Mutating an antibody Fv against a thioredoxin family protein

The target is a thioredoxin family protein from Microbacteriaceae, possibly one domain of it: MKLLFFASSFCEPCIQTRAVLDQASTLVPALTIAELDAVSHEAEAERAGIRSTPTVIVLDQDDAEVFRAEGVPTLNQVLVALAKAV

The starting Fv, numbered sequentially along each chain: VH: QVQLVQSGAEVKKPGASVKVSCKASGYTSTDDSWNWVRQAPGQGLEWMGWIFANIDAVNYAQKVQGRVTMTADTSTSTAYMDLRSLRSDDTAVYYCARDDFDSSRSPTMGMYVWGQGTTVTVSS VL: DIVMTQTPLSLSVTPGQPASISCKSSQSLELPNGPIELYWYLQKPGQPPQLLIYELSNRFSGVPDRFSGSGSGTDFTLKISRVEAEDVGIYYCMQSYNIPWTFGQGTKVEIK

Computed backbone of the complex, before any changes:
């Protein structure tokens, strides 16, 4: 199962989001996280329709989006989204 | 209507193990967590851990880390809590509880349904 | 671990009068653009806990509107506008912001 994390420089909420995602990664060994700087990866951000950072997207096994959070998600929201992605 | 039905009371000696079961009926979602919460006589509630079986994720409270195993069988909608190396301070009522988390960032209900509890007495 | 501290630990209330229970967390439960993961449970005598309030201020199904939750930062409150005999029991706040999930010590509410 895969999670995309779009972040930017000078983004305090992105620091908080990264802490949540680190906890999720510890709890879910099969989780793969791709952190993408929205400026450096402008093409990827545009294709994903990123309007702000942080943005967290969870993909199922067919790469279909099953969850999107604009802003800082809770650990519970992430874990439930990952459970649905299976 | 979701119901959680737990296995019956247990009396154990120090050093033994106990396995408590919790069966859900009336609800078939596999994307929620199973929580275990205990309550020593005259004491407050203590979270012991949770399991998300479909993502193979577990977390145990540090106080019971190394002595507890939580498992779930999604085909029978049954969760299990196995506590080993029992001590007298493990005497408590053990509850299972299920969350109904929504992944959409809408409010989630948390532990909205609880089992009836299983009394475990550890006496020398 | 986030420590949740409830005050008072015991309340004796005349029927029909209000009650207020404070819950204080050892760290802020607020996130930018995120929900406050604070919950209130009631444990009636001889029963398992039951959910009253989820995510700060939302009443669970079937919970009377005399119950309300509020707060911010580290300070949270459960209010009962008019205490009834069926409200007797122990009230717990709980946070699910960080693992481990932690409960307050409980507040026993009795009718005098």
């Amino acid at each position: 199962m895969k999670l995309l994390f779009f972040a930017s420089s000078f983004c305090e909420p992105c620091i908080q989001t990264r802490a949540v995602l680190d906890q999720a990664s510890t709890l879910v060994p099969a989780l793969t996280i791709a952190e993408l700087d929205a400026v450096s990866h402008e093409a990827e951000a545009e294709r994903a329709g990123i309007r702000s950072t942080p943005t967290v997207i969870v993909l199922d096994q067919d790469d279909a989006e099953v969850f999107r959070a604009e802003g800082v998600p809770t650990l519970n929201q992430v874990l439930v989204a990952l459970a649905k992605a299976v | 209507q979701v119901q959680l039905v737990q296995s019956g009371a247990e009396v154990k000696k120090p050093g033994a193990s106990v396995k408590v079961s919790c069966k859900a009926s009336g609800y078939t979602s596999t994307d929620d967590s199973w929580n275990w919460v205990r309550q020593a006589p005259g004491q407050g509630l203590e979270w012991m851990g949770w399991i998300f079986a479909n993502i193979d994720a577990v977390n145990y409270a540090q106080k019971v880390q190394g002595r507890v195993t939580m498992t779930a069988d999604t085909s029978t909608s049954t969760a299990y809590m196995d506590l080993r190396s029992l001590r007298s301070d493990d005497t408590a009522v053990y509850y299972c509880a299920r969350d109904d988390f929504d992944s959409s960032r809408s409010p989630t209900m948390g532990m909205y349904v609880w089992g009836q509890g299983t009394t475990v007495t550890v006496s020398s | 671990d986030i420590v949740m501290t409830q005050t008072p630990l015991s309340l004796s209330v005349t029927p029909g009068q209000p009650a207020s229970i404070s819950c204080k967390s050892s760290q802020s439960l607020e996130l930018p653009n995120g929900p406050i993961e604070l919950y209130w449970y009631l444990q009636k005598p001889g029963q398992p806990p039951q959910l009253l309030i989820y995510e700060l201020s939302n009443r669970f199904s079937g919970v009377p509107d005399r119950f309300s939750g509020s707060g911010s930062g580290t300070d949270f409150t459960l209010k009962i506008s008019r205490v009834e005999a069926e409200d007797v029991g122990i009230y717990y706040c709980m946070q699910s912001y960080n693992i481990p999930w932690t409960f307050g010590q409980g507040t026993k509410v009795e009718i005098k």

All structures and mutation effects here are inferred from computer predictions, not measured.

The first round tests heavy S106L in CDR-H3, where the serine has no lasting contact with the target. Computed binding is essentially unchanged, and the starting design remains the baseline. The leucine reaches target F67 and Q77, but heavy S103 loses target V80 and A81, so gain and loss may cancel.

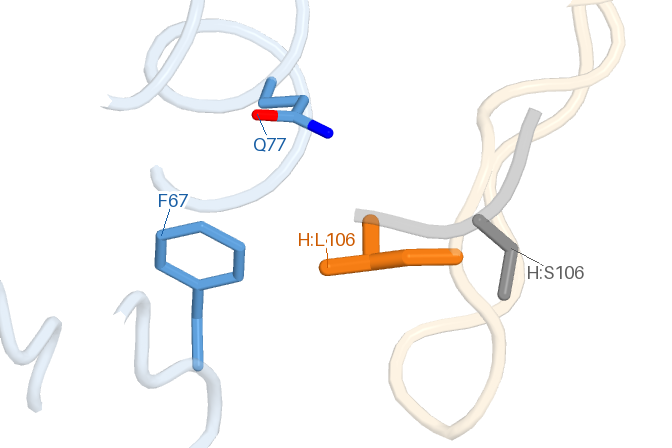
Heavy S106L beside target F67 and Q77, with the old side chain gray, the new one orange and target residues blue. Dashes in these pictures mark polar contacts in a single prediction; only those that persist from model to model count as bonds in the text.

Next comes heavy A57V + heavy R105S. The alanine, in CDR-H2, grazes target L27 and V28; the arginine, in CDR-H3, lies against target A69 and E70 and hydrogen-bonds to the E70 backbone. The predicted effect is negative, and the pair is dropped. The variant has no reliable pose. Serine probably cannot span the arginine's distance, and valine may crowd its site, but the two effects are not separated.

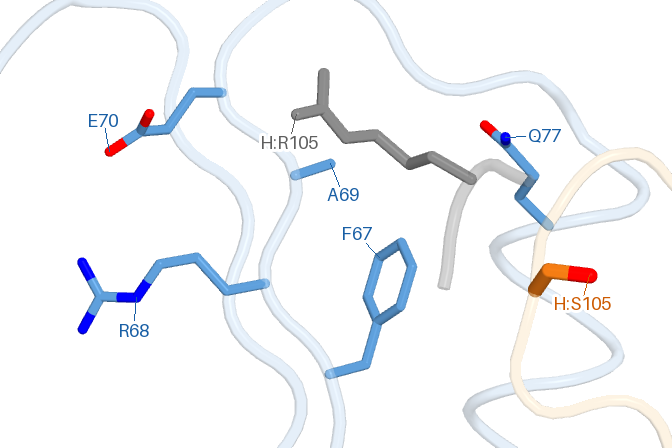
Heavy R105S, laid onto the baseline pose, near target F67, A69 and E70.

Light P32Q + light P35G replaces two CDR-L1 prolines, the first touching target P13, Q16 and V72, the second target T74. Predicted affinity falls, so the baseline stands. The complex cannot be placed with confidence. Proline restrains a backbone, and losing both may leave the loop too flexible.

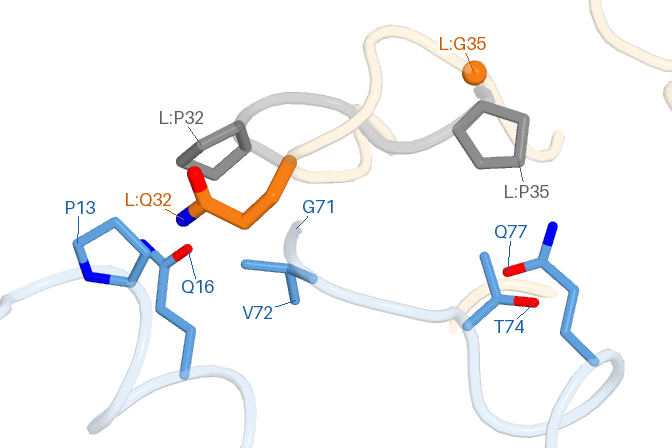
Light P32Q + light P35G, laid onto the baseline pose, near target P13, Q16, V72 and T74.

Light P100S changes a CDR-L3 proline that makes no persistent target contact. Computed binding goes up, and this variant becomes the baseline. The serine makes none either, while heavy N59 loses target L27 and heavy S103 loses target V80 and A81. The contacts do not explain the gain; a change in loop shape is one possibility.

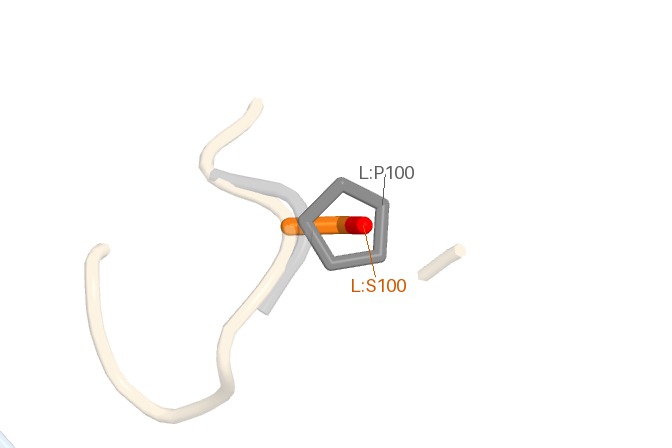
Light P100S, with no target residue close enough to draw.

In light P32E, the proline being replaced rests against target Q16 and V72. Predicted affinity holds level, and the mutation is not kept. The glutamate touches target P13, and its backbone hydrogen-bonds to target Q16 and the V72 backbone; heavy N59 also regains target L27. Unlike proline, glutamate has a backbone NH to donate, which may offset the lost rigidity.

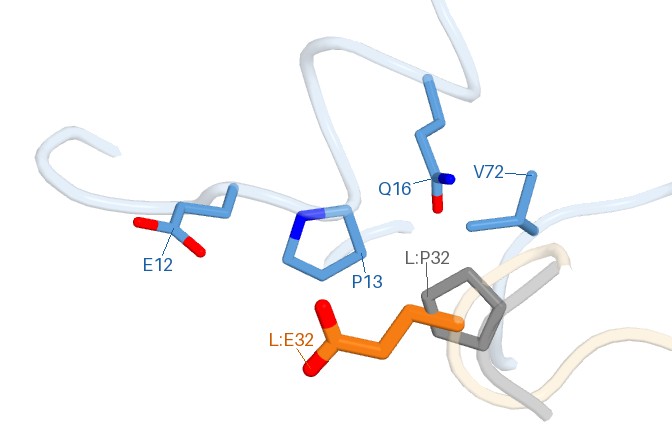
Light P32E beside target E12, P13, Q16 and V72.

Heavy F101Y + heavy S103L alters CDR-H3, where the phenylalanine contacts target N76 and V80 and the serine only target K84. The pair is predicted to strengthen binding and is carried forward. The tyrosine keeps V80, while the leucine lies across target F67, V80, A81 and K84. Covering this largely nonpolar patch between a strand and a helix is a plausible benefit, although neither mutation is tested alone.

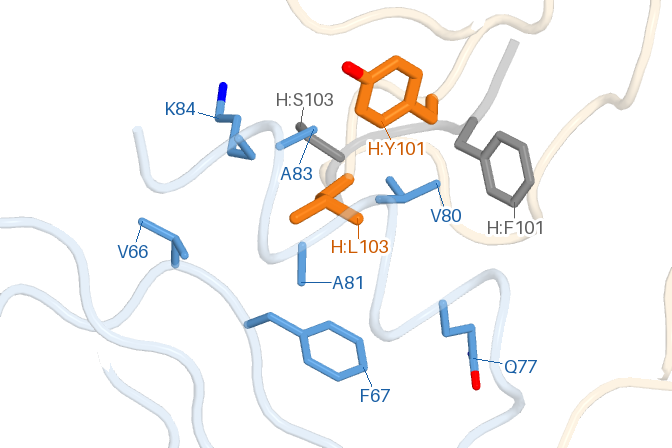
Heavy F101Y + heavy S103L among target F67, V80, A81 and K84.

Heavy F52P replaces a CDR-H2 ring that sits on target L79, V80 and A83. Computed binding goes down sharply, and the phenylalanine stays. No dependable pose emerges. Proline likely leaves this hydrophobic helix face uncovered and may distort the loop as well.

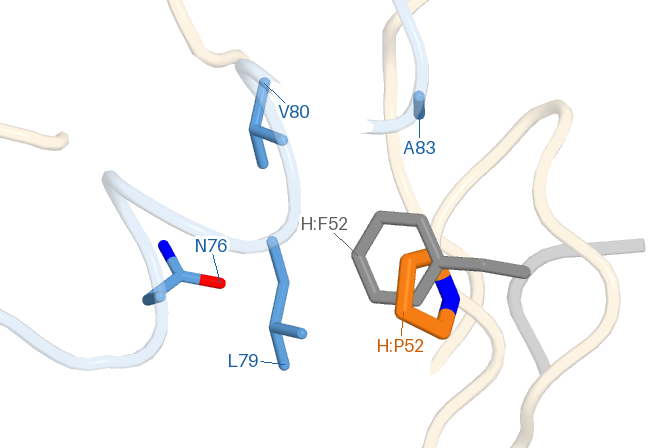
Heavy F52P near target L79, V80 and A83.

The following round tests light I99M, at a CDR-L3 isoleucine that touches target L27 and L75. The predicted effect is negative, leaving the baseline as it is. Methionine retains only L75, and CDR-L1 loses contacts with target V72 and Q77. The stiffer, branched isoleucine may seat the light chain better between the two leucines.

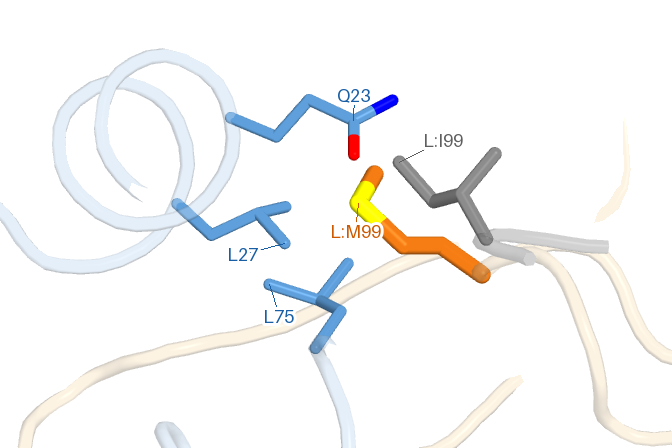
Light I99M beside target Q23, L27 and L75.

Heavy L103V + heavy P107V changes the leucine covering target F67, V80, A81 and K84, along with a CDR-H3 proline lacking any stable contact. Computed binding hardly moves, and neither is adopted. Heavy V103 reaches only K84 and heavy V107 stays clear of the target, but heavy Y101 picks up F67 and K84. The tyrosine may compensate for the shorter side chain.

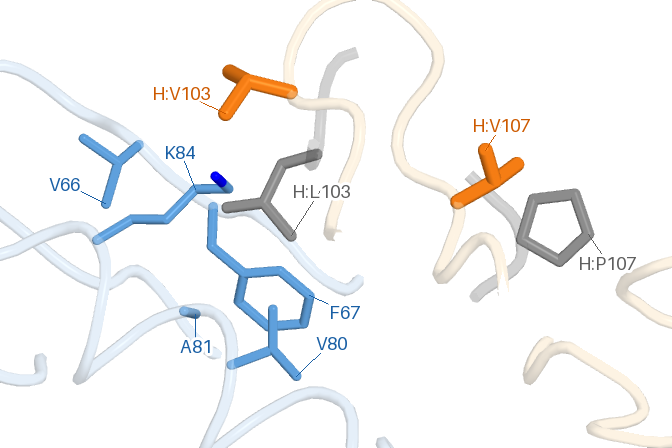
Heavy L103V + heavy P107V near target F67, V80, A81 and K84.

Heavy N54V + heavy I55L lies in CDR-H2. The asparagine touches target A83 and hydrogen-bonds to its backbone, while the isoleucine contacts target M1, V28, L82 and A83. Predicted affinity rises, giving a new baseline. The valine keeps A83 without the hydrogen bond, the leucine meets target M1, L79, L82 and A83, and heavy N59 returns to target L27. Nonpolar fit seems to matter more here than that bond, though the credit belongs to the pair.

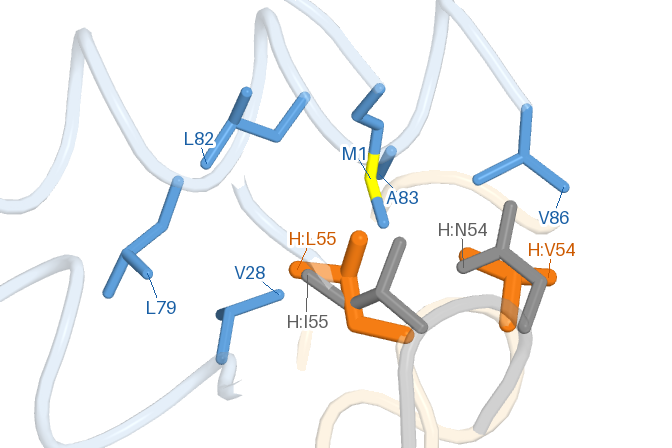
Heavy N54V + heavy I55L among target M1, V28, L79, L82, A83 and V86.

In heavy Y101A + light E37T, the tyrosine now contacts target N76 and V80, and the CDR-L1 glutamate hydrogen-bonds to target T74 and N76. The combination is predicted to weaken binding and is set aside. The alanine offers only a backbone hydrogen bond to target K84, the threonine merely touches T74, and light S96 loses its bonds to N76. Both replacements are shorter, so the cost could come from exposing V80, breaking the polar network, or both.

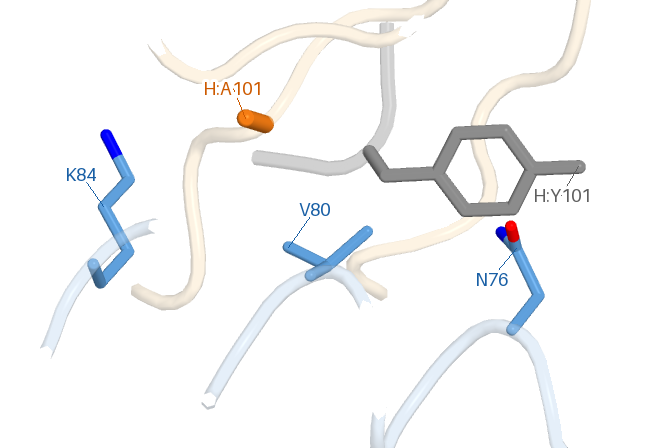
Heavy Y101A near target N76, V80 and K84.

Heavy W50F + light P32A replaces a CDR-H2 tryptophan lying on target L27 and L79, and the proline, which here touches target V72 and shares a backbone hydrogen bond with it. The predicted effect is neutral, so the baseline is retained. The smaller ring keeps only L27, and light E37 loses its bond to target N76. The alanine keeps the V72 bond and adds target P13 and a backbone bond to target Q16, perhaps balancing the losses.

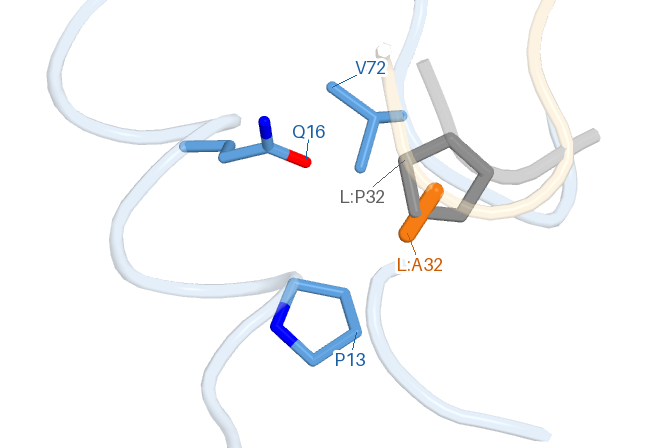
Light P32A beside target P13, Q16 and V72.

Heavy L55G + light I99V acts on the leucine touching target M1, L79, L82 and A83 and the isoleucine touching target L27. Predicted affinity falls steeply, and both are discarded. The modelled pose is too uncertain to read. Glycine removes a whole hydrophobic side chain, the likelier cause, but the valine may contribute.

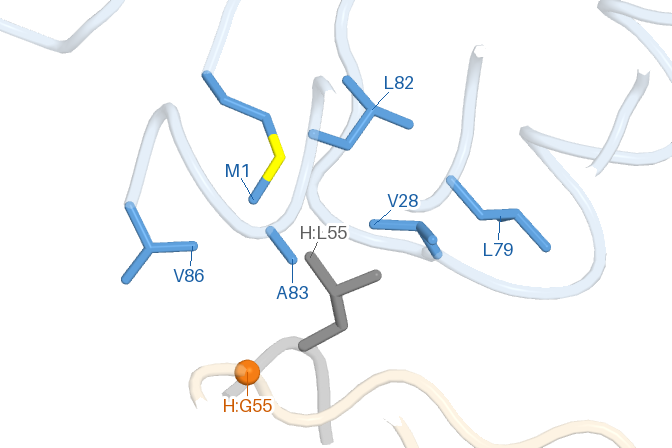
Heavy L55G near target M1, V28, L79, L82, A83 and V86.

The next pair is heavy D31W + light W101K. The CDR-H1 aspartate contacts target A83 and forms a salt bridge with target K84; the CDR-L3 tryptophan only brushes target N76. Computed binding goes down, and the baseline is unchanged. The new tryptophan touches A83 and K84 but cannot pair with the charge, the lysine finds no lasting partner, and CDR-L1 loses contacts with target V72 and T74. Either the missing salt bridge or weaker support for the light-chain loops could be responsible.

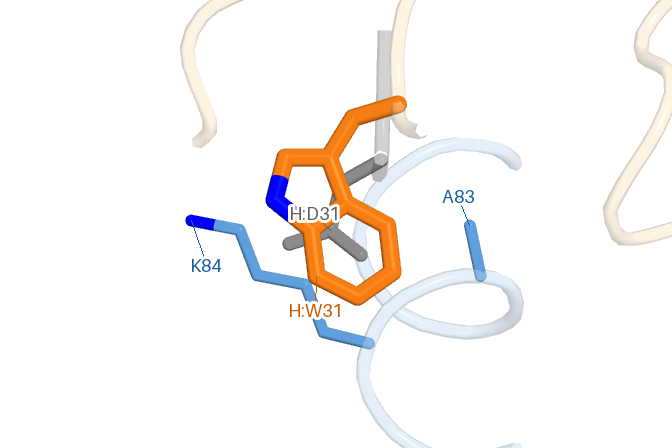
Heavy D31W beside target A83 and K84.

Light Y97F removes the hydroxyl from a CDR-L3 tyrosine with no sustained target contact. The predicted effect is positive, and the mutation joins the baseline. The phenylalanine also stays off the target, while heavy P107 gains target Q77 and light P32 leaves target V72. Any benefit appears indirect, and these shifts do not clearly account for it.

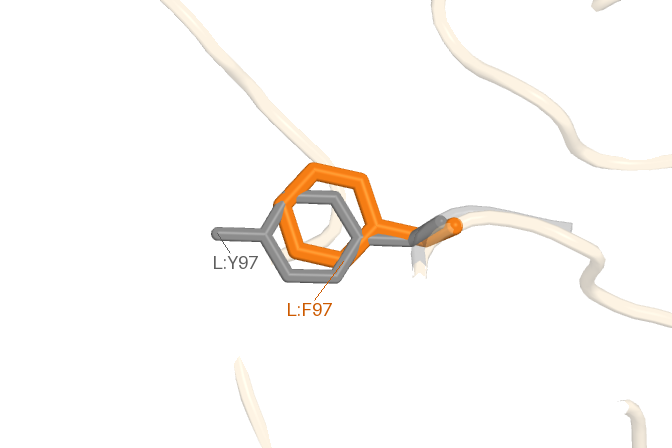
Light Y97F, with no target residue within drawing range.

Heavy A57V is tested alone, at the alanine that skims target L27 and V28. It is predicted to weaken binding greatly and is not kept. The valine contacts L27, but heavy W50 loses that residue, heavy F52 loses target A83 and heavy L55 loses V28; new contacts from heavy Y101 to target N76 evidently do not compensate. The extra bulk probably displaces CDR-H2, and may also have hurt in the second round.

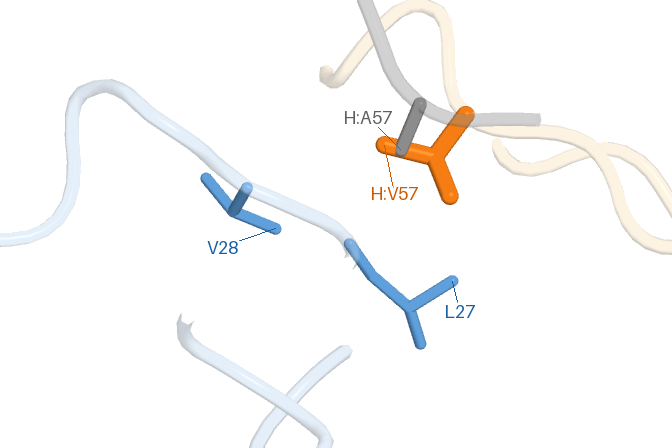
Heavy A57V beside target L27 and V28.

Heavy T108D + light P32E changes a CDR-H3 threonine at the fringe of target N76 and a proline that now has no regular target contact. Predicted affinity falls, and the pair is left out. The aspartate remains marginal and the glutamate repeats its earlier contacts, while heavy L55, heavy P107 and light I99 lose target V28, Q77 and L75, respectively. Light P32E was neutral before, which casts suspicion on the aspartate's charge, though the baseline has since changed.

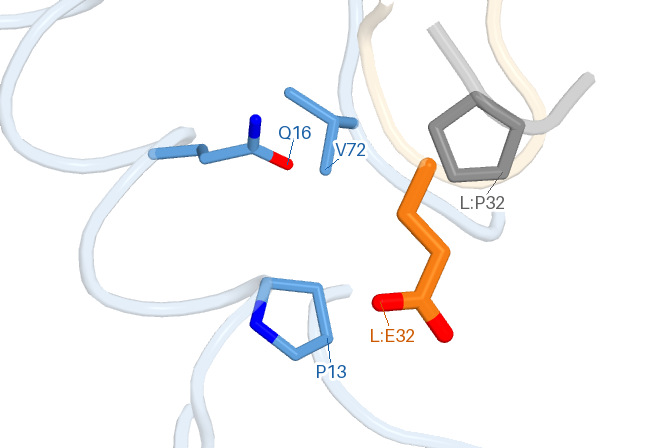
Light P32E near target P13, Q16 and V72.

The best design carries heavy N54V + I55L + F101Y + S103L and light Y97F + P100S. Its modelled interface is confident, and its computed binding is far stronger than at the start.

The final sequence: VH: QVQLVQSGAEVKKPGASVKVSCKASGYTSTDDSWNWVRQAPGQGLEWMGWIFAVLDAVNYAQKVQGRVTMTADTSTSTAYMDLRSLRSDDTAVYYCARDDYDLSRSPTMGMYVWGQGTTVTVSS VL: DIVMTQTPLSLSVTPGQPASISCKSSQSLELPNGPIELYWYLQKPGQPPQLLIYELSNRFSGVPDRFSGSGSGTDFTLKISRVEAEDVGIYYCMQSFNISWTFGQGTKVEIK

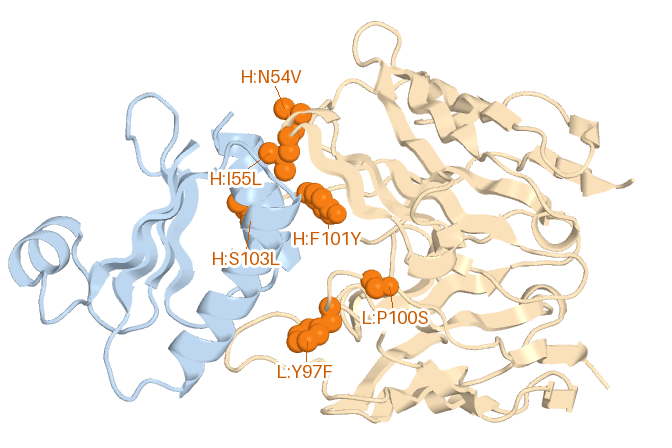
The final complex, with the target pale blue, the Fv pale orange and side chains that differ from the start as orange spheres.

The predictions favor hydrophobic cover for the target's C-terminal helix, from L79 to A83, and for nearby M1, L27, V28 and F67. That means aromatic rings at heavy 50, 52 and 101, aliphatic side chains at heavy 54, 55 and 103, and isoleucine at light 99. Target T74 and N76 suit hydrogen-bonding partners, supplied by light E37 and S96, and target K84 may welcome the acid at heavy 31. Light F97 and S100 are favored without steady target contact, while light 32 tolerates several residues.

The predictions argue against proline at heavy 52, valine in place of the small heavy A57, and methionine at light 99. Less certainly, since the evidence comes from paired mutations, they also disfavor stripping the side chain at heavy 55 or 101, shortening light E37, charging heavy 108, or replacing both light P32 and P35 with flexible residues.